Scientist: The target is an anti-sigma factor antagonist from Solirubrobacterales. Its sequence is: MDANPIVLDETAGDVVVVVVEGEHDIYTAPTLRERLDEALGRGGGIVVDLTAATFVDSSVLGALLDARRRAIEAGQGYVVCVGDAVEPGVQRILDITGLVPVLPVLQGREEAITAARSSNGTSE

The binder is an antibody Fv, numbered sequentially along each chain, and it starts as: VH: EVTLKESGPALVKPTQTLTLTCTFSGFSLSTIGIAVGWIRQPPGKALEWLANINWKDEKAYNPSLKNRLTISKDTSKNQVVLTMTNMDPVDTATYYCARTDWFIIDVWGQGTMVTVSS VL: DIQMTQSPSSLSASVGDRVTITCLASEDIYVFLAWYQQKPGKAPKLLIYAANNLESGVPSRFSGSGSGTDYTLTISSLQPEDFATYYCQQALILPYTFGGGTKVEIK

Predicted structure:
Amino acid sequence: MDANPIVLDETAGDVVVVVVEGEHDIYTAPTLRERLDEALGRGGGIVVDLTAATFVDSSVLGALLDARRRAIEAGQGYVVCVGDAVEPGVQRILDITGLVPVLPVLQGREEAITAARSSNGTSE
Amino acid sequence: EVTLKESGPALVKPTQTLTLTCTFSGFSLSTIGIAVGWIRQPPGKALEWLANINWKDEKAYNPSLKNRLTISKDTSKNQVVLTMTNMDPVDTATYYCARTDWFIIDVWGQGTMVTVSS
Amino acid sequence: DIQMTQSPSSLSASVGDRVTITCLASEDIYVFLAWYQQKPGKAPKLLIYAANNLESGVPSRFSGSGSGTDYTLTISSLQPEDFATYYCQQALILPYTFGGGTKVEIK
Repeated sequence: MDANPIVLDETAGDVVVVVVEGEHDIYTAPTLRERLDEALGRGGGIVVDLTAATFVDSSVLGALLDARRRAIEAGQGYVVCVGDAVEPGVQRILDITGLVPVLPVLQGREEAITAARSSNGTSE
Repeated sequence: EVTLKESGPALVKPTQTLTLTCTFSGFSLSTIGIAVGWIRQPPGKALEWLANINWKDEKAYNPSLKNRLTISKDTSKNQVVLTMTNMDPVDTATYYCARTDWFIIDVWGQGTMVTVSS
Repeated sequence: DIQMTQSPSSLSASVGDRVTITCLASEDIYVFLAWYQQKPGKAPKLLIYAANNLESGVPSRFSGSGSGTDYTLTISSLQPEDFATYYCQQALILPYTFGGGTKVEIK
């Protein structure tokens, strides 16, 4: 069983949810970049859901930030979300880096989908 | 309390294979987020990262050297081993073993000087 | 690969001086930057991680700042034990890469 899947959930239609589960780091970041490329290719809003992530490192945040830049350039809404209780392995890097307001990070998948949908198609 | 110590030959001839062992204490390589790896420094020059192996047995190598490097671990012995093939005089350097906590290289061994010459 | 360019390559300073060392990354590294001190014949010692977080046991006269591609290490009042070579290192993507070093010498 793959304990660290990265899956695109397209059930919201105009927003693609990239579901990140388990432990992710510099060794799995290439797979994450591929999934983010696929989500960007859909042309709609993007939510990266870290609710089930148990560990992320700088390479994961780097991939998320690169996807954010590309989403902004394309006019696509882009939001990262976490659950009610953030795993220590995720919270530490968000705290150290100060990236919660930058990404941005919201609590709850539904709130993130709404935000990404509202931002989609906005010009810089 | 956290220590790493490098061991291996001080002198290697060109074309030979270098094997370096890092023996560490005060932490476990099974701990989530922990990696052990190797960095080298030619005399008077900058540091160059070579390889890491992490708690999940995932391995990463400097792409400029990846066909020459092999890294492995023995968690029960608290050891990490680096093998580097086809040594050349330009590989003369001090070789350091180091711990990475998450993305932070926080503890270094003393280093071992390896000279490659005829 | 992300290239790290340090400046100056060397500097001379007196005890008590304020010293600044700069590090430029070839692309945005989003504060994933560390600073190390290395004395002759010794291993590097971590001073600062994630651009501005002081490692435990490191004197408060050391500080880091910067964002994007531009980062700075500052020693607010140089002490005799601070004469060493300083390296920056990016921790965003493999291979981890180091700056060329800045040697701080006594004037």

What is the site like?

Colleague: Target loops supply acidic Glu23, Asp25 and Asp57 alongside Ile26, Tyr27 and Phe55. Helices add Ser58, Arg92, Thr97 and hydrophobic residues such as Leu61, Ile93 and Ile96. Every structure and outcome here is predicted, and none rests on measurement.

Scientist: What do light-chain F32Y and L92W do?

Colleague: The starting design, our baseline, has no reliable pose, so the old contacts of these CDR-L1 and CDR-L3 residues are unknown. Predicted binding is weaker. The variant adds a hydroxyl and a bulky ring, but its placement is also uncertain, leaving the cause open.

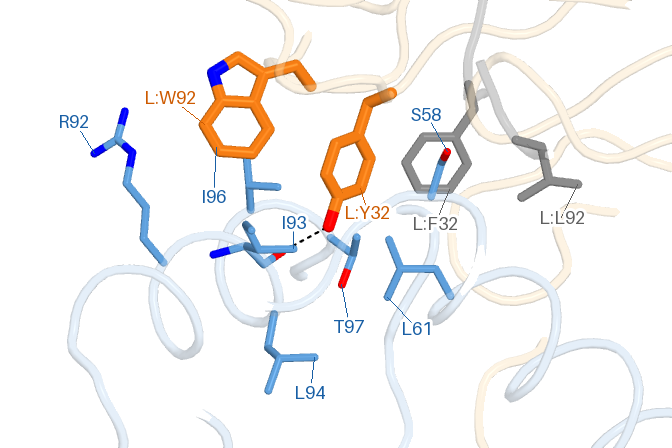
Light-chain F32Y and L92W near target Ser58, Leu61 and Ile93, with old side chains gray, new ones orange and target residues blue. In every panel, a dashed line is a polar contact in that particular model; a bond that most other predictions lack is treated as absent in the text.

Scientist: How about heavy-chain F103Y with light-chain Y49N and A50G?

Colleague: These sit in CDR-H3, the framework and CDR-L2, respectively, with no known partners. Predicted affinity falls. Both light-chain substitutions trim nonpolar surface, though no dependable pose links that to the loss.

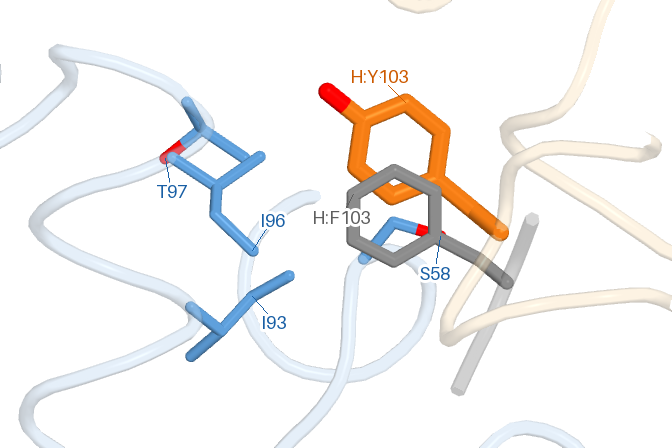
Heavy-chain F103Y with target Ser58, Ile93, Ile96 and Thr97.

Scientist: And heavy-chain K59N with light-chain F32Y and I93Y?

Colleague: This removes a positive charge from CDR-H2 and puts tyrosines in two light-chain loops. Binding is predicted to be weaker, and there are no trustworthy contacts to explain why.

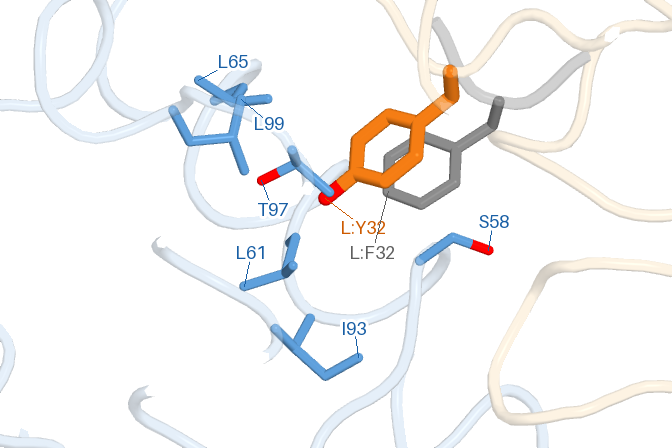
Light-chain F32Y with target Ser58, Leu61, Leu65 and Thr97.

Scientist: What about heavy-chain K59Y with light-chain F32H and L94I?

Colleague: The same lysine becomes aromatic, the phenylalanine becomes more polar, and the leucine changes its branching. Modelled affinity falls, with the antibody's position still unresolved.

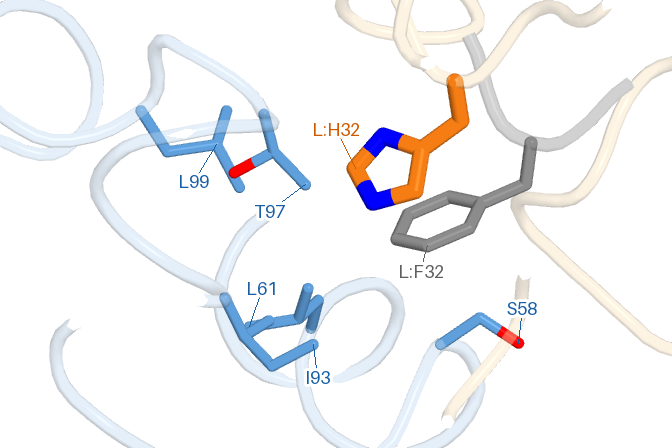
Light-chain F32H with target Ser58, Leu61, Ile93 and Thr97.

Scientist: Suppose we take heavy-chain G33W and light-chain Y30M?

Colleague: CDR-H1 trades a flexible glycine for the largest side chain, while CDR-L1 loses a ring. The prediction is weaker binding. The structure is too uncertain to implicate either substitution.

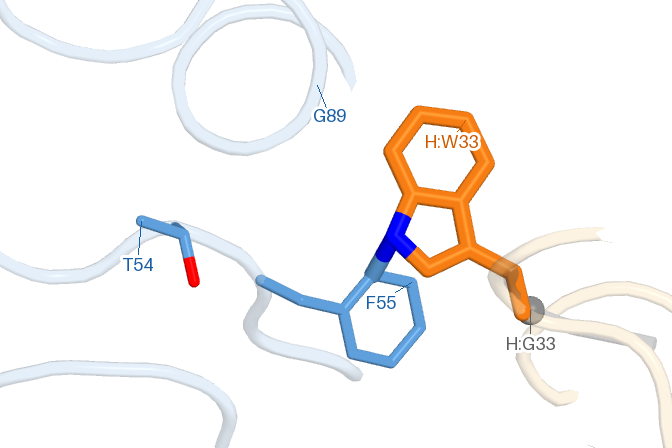
Heavy-chain G33W with target Thr54, Phe55 and Gly89.

Scientist: What happens with light-chain F32R, I93L and Y96H?

Colleague: Two aromatic residues give way to charged or more polar ones, and an isoleucine to its isomer. Predicted affinity falls, again without a settled pose. Every variant replacing light-chain Phe32 so far loses ground, which hints that its plain ring is useful, but none changes it alone.

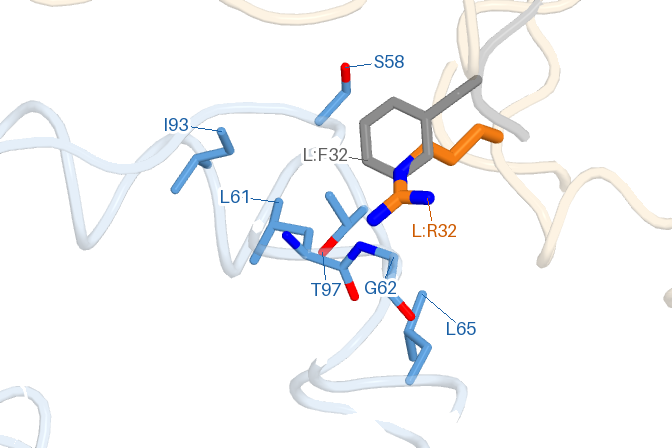
Light-chain F32R with target Ser58, Leu61, Gly62 and Leu65.

Scientist: And heavy-chain I105L with light-chain Y30F and N53F?

Colleague: This reshapes an aliphatic side chain and makes two light-chain positions more hydrophobic. Computed binding is weaker. No clear docking arrangement emerges to explain it, and the starting design remains the baseline.

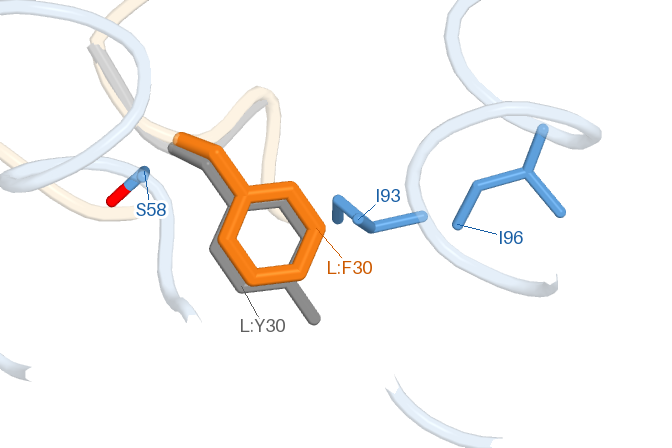
Light-chain Y30F with target Ser58, Ile93 and Ile96, the old binder superimposed on the new pose.

Scientist: What do heavy-chain I32S, E58R and W102Y do?

Colleague: They alter one residue in each heavy-chain CDR, none with established contacts. Predicted affinity rises sharply, and this becomes the baseline.

There is now a pose to interpret. Heavy-chain Tyr102 rests against target Phe55, Gly89, Arg92 and Ile93, and hydrogen-bonds to the Gly89 backbone. Heavy-chain Arg58 lies against target Asp25 and Tyr27, forming a salt bridge with the aspartate, while heavy-chain Ser32 only grazes target Phe55. Tyrosine may fit where tryptophan is too bulky, and arginine complements an acidic loop, but the gain belongs to the three together.

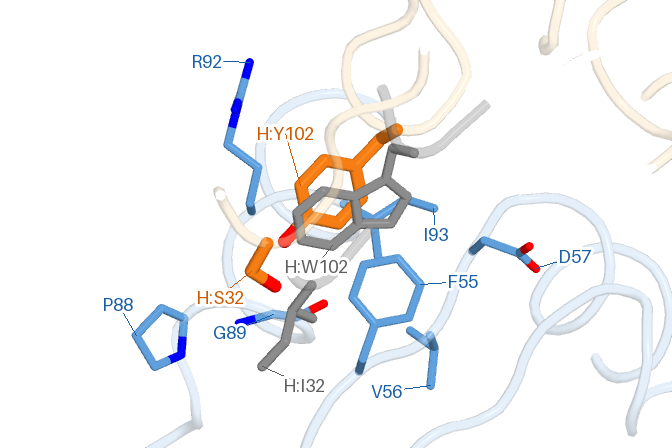
Heavy-chain W102Y and I32S with target Phe55, Gly89, Arg92 and Ile93.

Scientist: How about heavy-chain Y102T and F103M with light-chain V31Y?

Colleague: Heavy-chain Tyr102 has the contacts just described, and its neighbor Phe103 sits against target Ser58, Ile93, Ile96 and Thr97. Light-chain Val31 brushes target Thr97. Predicted binding is weaker.

Heavy-chain Thr102 keeps target Phe55 and Ile93 and hydrogen-bonds to Arg92, but loses Gly89. Heavy-chain Met103 loses target Ile96 and Thr97, and light-chain Tyr31 finds no lasting partner. The CDR-H3 rings probably cover this helix more fully than their replacements can.

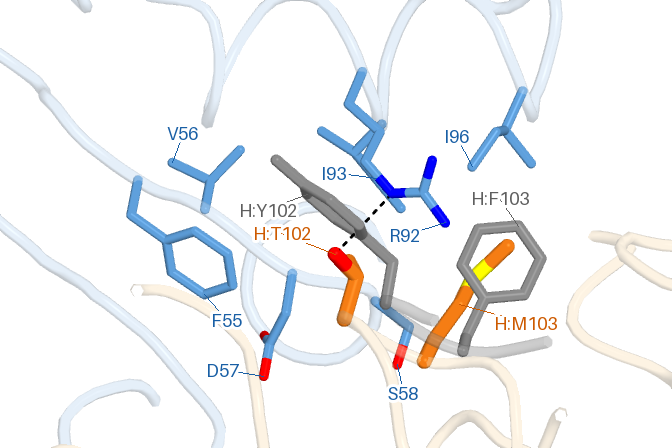
Heavy-chain Y102T and F103M with target Phe55, Ser58, Arg92 and Ile93.

Scientist: What about heavy-chain A35R and D101Y with light-chain N53K?

Colleague: Heavy-chain Ala35, in CDR-H1, makes no consistent contact, and heavy-chain Asp101, in CDR-H3, forms a salt bridge with target Arg92. Light-chain Asn53, in CDR-L2, hydrogen-bonds to the backbone of target Ile96. The variant has stronger predicted binding, and all three substitutions carry forward.

Heavy-chain Arg35 reaches target Asp57 for a salt bridge. Heavy-chain Tyr101 hydrogen-bonds to target Arg92 and leans on both it and Ile96. Light-chain Lys53 also meets target Ile96, and light-chain Val31 settles against target Thr97. The new charge pair and extra packing plausibly outweigh the interactions given up.

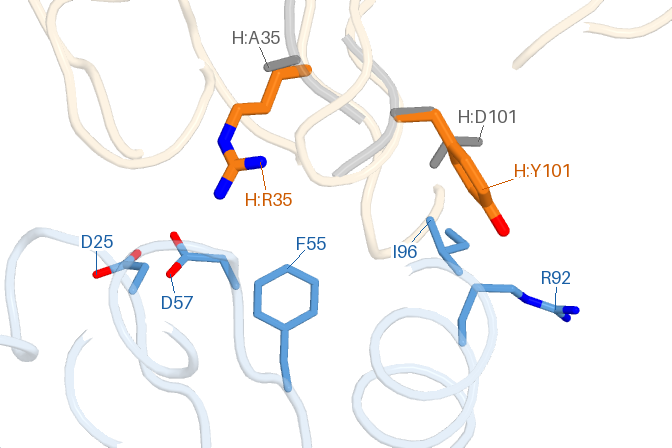
Heavy-chain D101Y and A35R with target Asp57, Arg92 and Ile96.

Scientist: And light-chain I93S and L94M?

Colleague: In CDR-L3, light-chain Ile93 has no regular partner, while Leu94 beside it contacts target Ile26. Predicted affinity rises, making this the baseline.

Light-chain Ser93 skims target Ile26 and Ser58, and light-chain Met94 keeps the Ile26 contact. Flexible methionine may fit more comfortably, or serine may remove unused hydrophobic surface, but the contacts change too little to say.

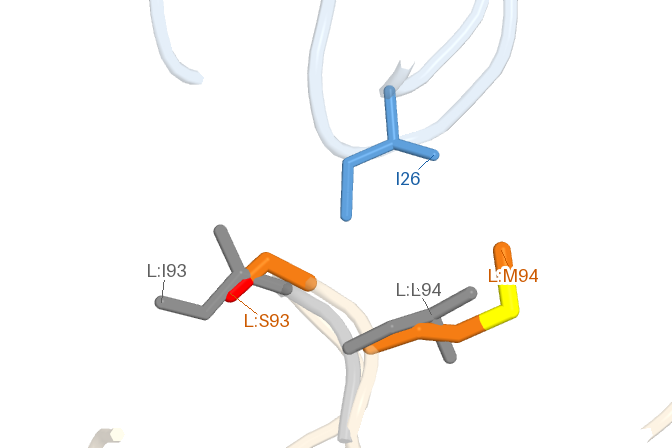
Light-chain L94M and I93S with target Ile26.

Scientist: What comes of heavy-chain W55Y with light-chain S93L and M94V?

Colleague: Heavy-chain Trp55, in CDR-H2, rests on target Phe55, and the light-chain pair sits by target Ile26. Predicted binding is essentially unchanged, so the baseline stays.

Heavy-chain Tyr55 instead hydrogen-bonds to target Glu23, as heavy-chain Ser32 takes up packing against target Phe55. Light-chain Leu93 meets target Ser59, and light-chain Val94 retains target Ile26. However, heavy-chain Tyr101 and light-chain Tyr49 lose their packing with target Ile96. Gains and losses appear to cancel.

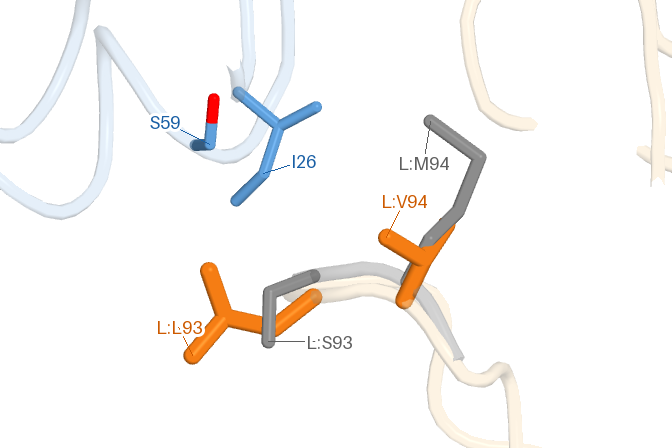
Light-chain S93L and M94V with target Ile26 and Ser59.

Scientist: How about heavy-chain Y101T with light-chain K53L and A91Y?

Colleague: Heavy-chain Tyr101 hydrogen-bonds to target Arg92 and covers Ile96. Light-chain Lys53 now only brushes target Ile96 and Thr97, and the backbone of light-chain Ala91 hydrogen-bonds to target Ser58. Predicted affinity falls steeply.

No reliable pose remains. A tyrosine may crowd the spot where CDR-L3 approaches the target closely, and threonine may be too short to replace the heavy-chain ring, but neither effect is isolated.

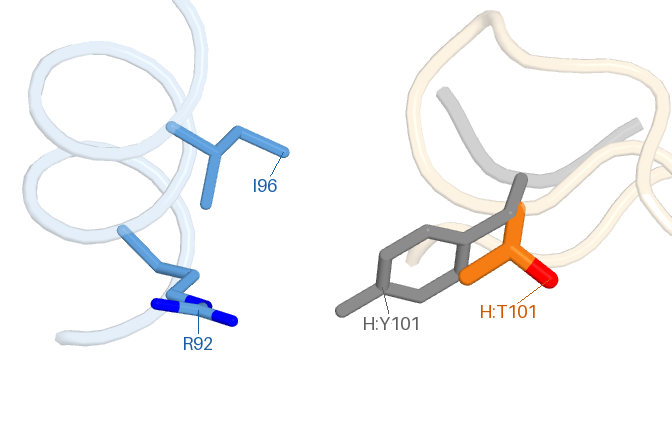
Heavy-chain Y101T with target Arg92 and Ile96.

Scientist: What about heavy-chain W55Y, R58E and Y101D?

Colleague: The old residues contact target Phe55, then Asp25 and Tyr27, then Arg92 and Ile96, in that order. Modelled affinity holds about level, and the baseline is kept.

Heavy-chain Tyr55 just reaches target Glu23. Heavy-chain Glu58 keeps target Tyr27 but puts a like charge near Asp25, and light-chain Leu92 loses its backbone hydrogen bond with target Ser59. In apparent compensation, heavy-chain Asp101 regains the salt bridge to target Arg92, heavy-chain Tyr102 bonds to the target Gly89 backbone, and light-chain Lys53 presses on target Ile96. So heavy-chain Arg58 and Tyr101 seem replaceable, although each arrives as part of a gain.

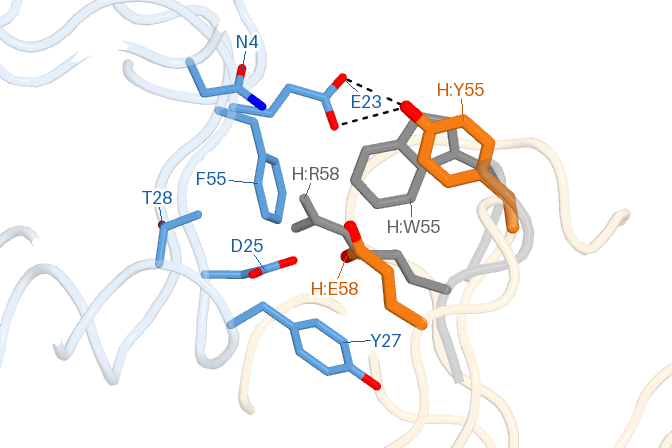
Heavy-chain R58E and W55Y with target Glu23, Asp25, Tyr27 and Phe55.

Scientist: And heavy-chain Y101H with F103N?

Colleague: The tyrosine engages target Arg92 and Ile96, while the phenylalanine spans target Ser58, Ile93, Ile96 and Thr97. Predicted binding is far weaker.

The antibody can no longer be placed with confidence. Smaller, polar side chains probably cover the target's isoleucines poorly. Since heavy-chain position 101 can accommodate aspartate, I suspect the lost phenylalanine more, though that is an inference.

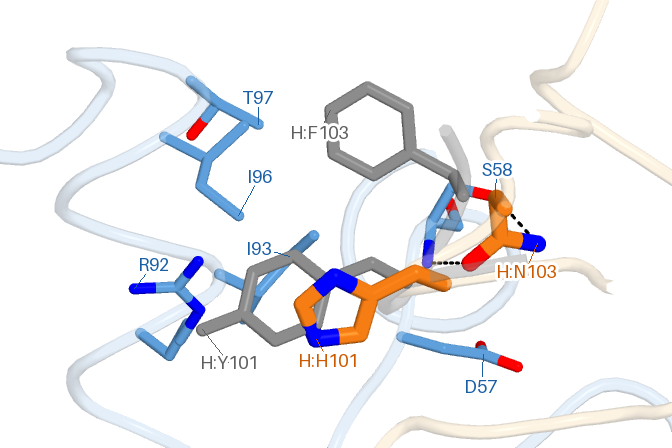
Heavy-chain F103N and Y101H with target Ser58, Arg92, Ile93 and Ile96.

Scientist: What do heavy-chain R58N and light-chain D28E do?

Colleague: Heavy-chain Arg58 pairs with target Asp25 and lies along Tyr27, whereas light-chain Asp28, in CDR-L1, has no persistent contact. Predicted affinity hardly moves, and neither substitution is adopted.

Heavy-chain Asn58 hydrogen-bonds to target Asp25 and keeps Tyr27, which may stand in for the arginine. Light-chain Glu28 grazes target Arg69, and light-chain Tyr30 gains hydrogen bonding to target Asp66. Against that, heavy-chain Tyr101 and light-chain Tyr49 no longer pack against target Ile96.

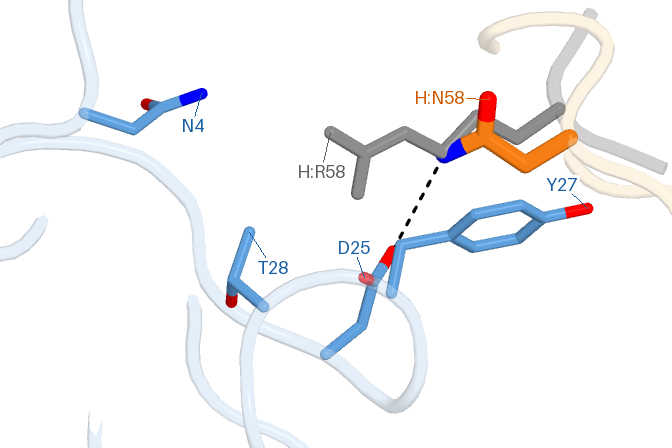
Heavy-chain R58N with target Asp25 and Tyr27.

Scientist: How about heavy-chain R58D, Y102L and F103H?

Colleague: The arginine and phenylalanine have the contacts just described. In this baseline, heavy-chain Tyr102 nestles among target Phe55, Gly89, Arg92, Ile93 and Ile96, and hydrogen-bonds to the Pro88 backbone. There is a large fall in predicted affinity.

The pose is too doubtful to give new contacts. Aspartate could repel target Asp25, but glutamate is tolerated at the same position in another combination, so disrupted CDR-H3 packing seems the likelier cause.

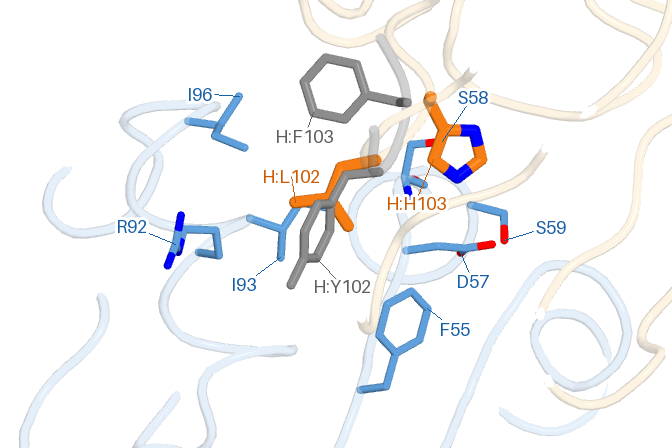
Heavy-chain Y102L and F103H with target Phe55, Ser58, Ile93 and Ile96, the variant superimposed on the baseline pose.

Scientist: Which design is best overall?

Colleague: The one carrying heavy-chain I32S, A35R, E58R, D101Y and W102Y with light-chain N53K, I93S and L94M. Its predicted binding is far stronger than the starting design's, with moderate confidence in the interface. Its sequence is: VH: EVTLKESGPALVKPTQTLTLTCTFSGFSLSTSGIRVGWIRQPPGKALEWLANINWKDRKAYNPSLKNRLTISKDTSKNQVVLTMTNMDPVDTATYYCARTYYFIIDVWGQGTMVTVSS VL: DIQMTQSPSSLSASVGDRVTITCLASEDIYVFLAWYQQKPGKAPKLLIYAANKLESGVPSRFSGSGSGTDYTLTISSLQPEDFATYYCQQALSMPYTFGGGTKVEIK

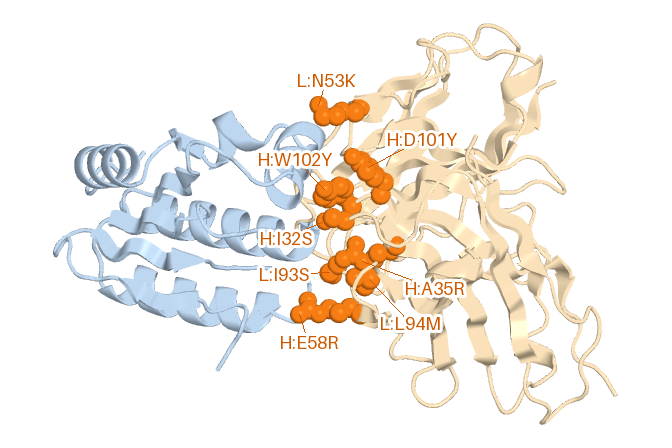
The whole final complex, with the target pale blue, the binder pale orange and side chains that differ from the start as orange spheres.

Scientist: So what does this target want from a binder?

Colleague: The predictions favor an aromatic center, with heavy-chain Tyr102 and Phe103 covering target Phe55, Ile93 and Ile96. Beside them, heavy-chain position 101 can engage target Arg92 through tyrosine or aspartate.

They also favor positive partners for the acidic loops: heavy-chain Arg35, Lys56 and Arg58 pair with target Asp57, Glu23 and Asp25, respectively, although the charge at heavy-chain 58 looks negotiable.

Light-chain Tyr30, Val31 and Phe32 supply largely nonpolar packing around target Leu61, Leu65 and Thr97, and a hydrophobic residue at light-chain 94 suits target Ile26. The backbone at light-chain 91 and 92 hydrogen-bonds to the target's Ser58 and Ser59 stretch.

The predictions argue against smaller or more polar replacements for heavy-chain Tyr102 and Phe103 and, more tentatively, against adding bulk at light-chain Ala91 or replacing light-chain Phe32. Each of those cautions rests on substitutions made in combination.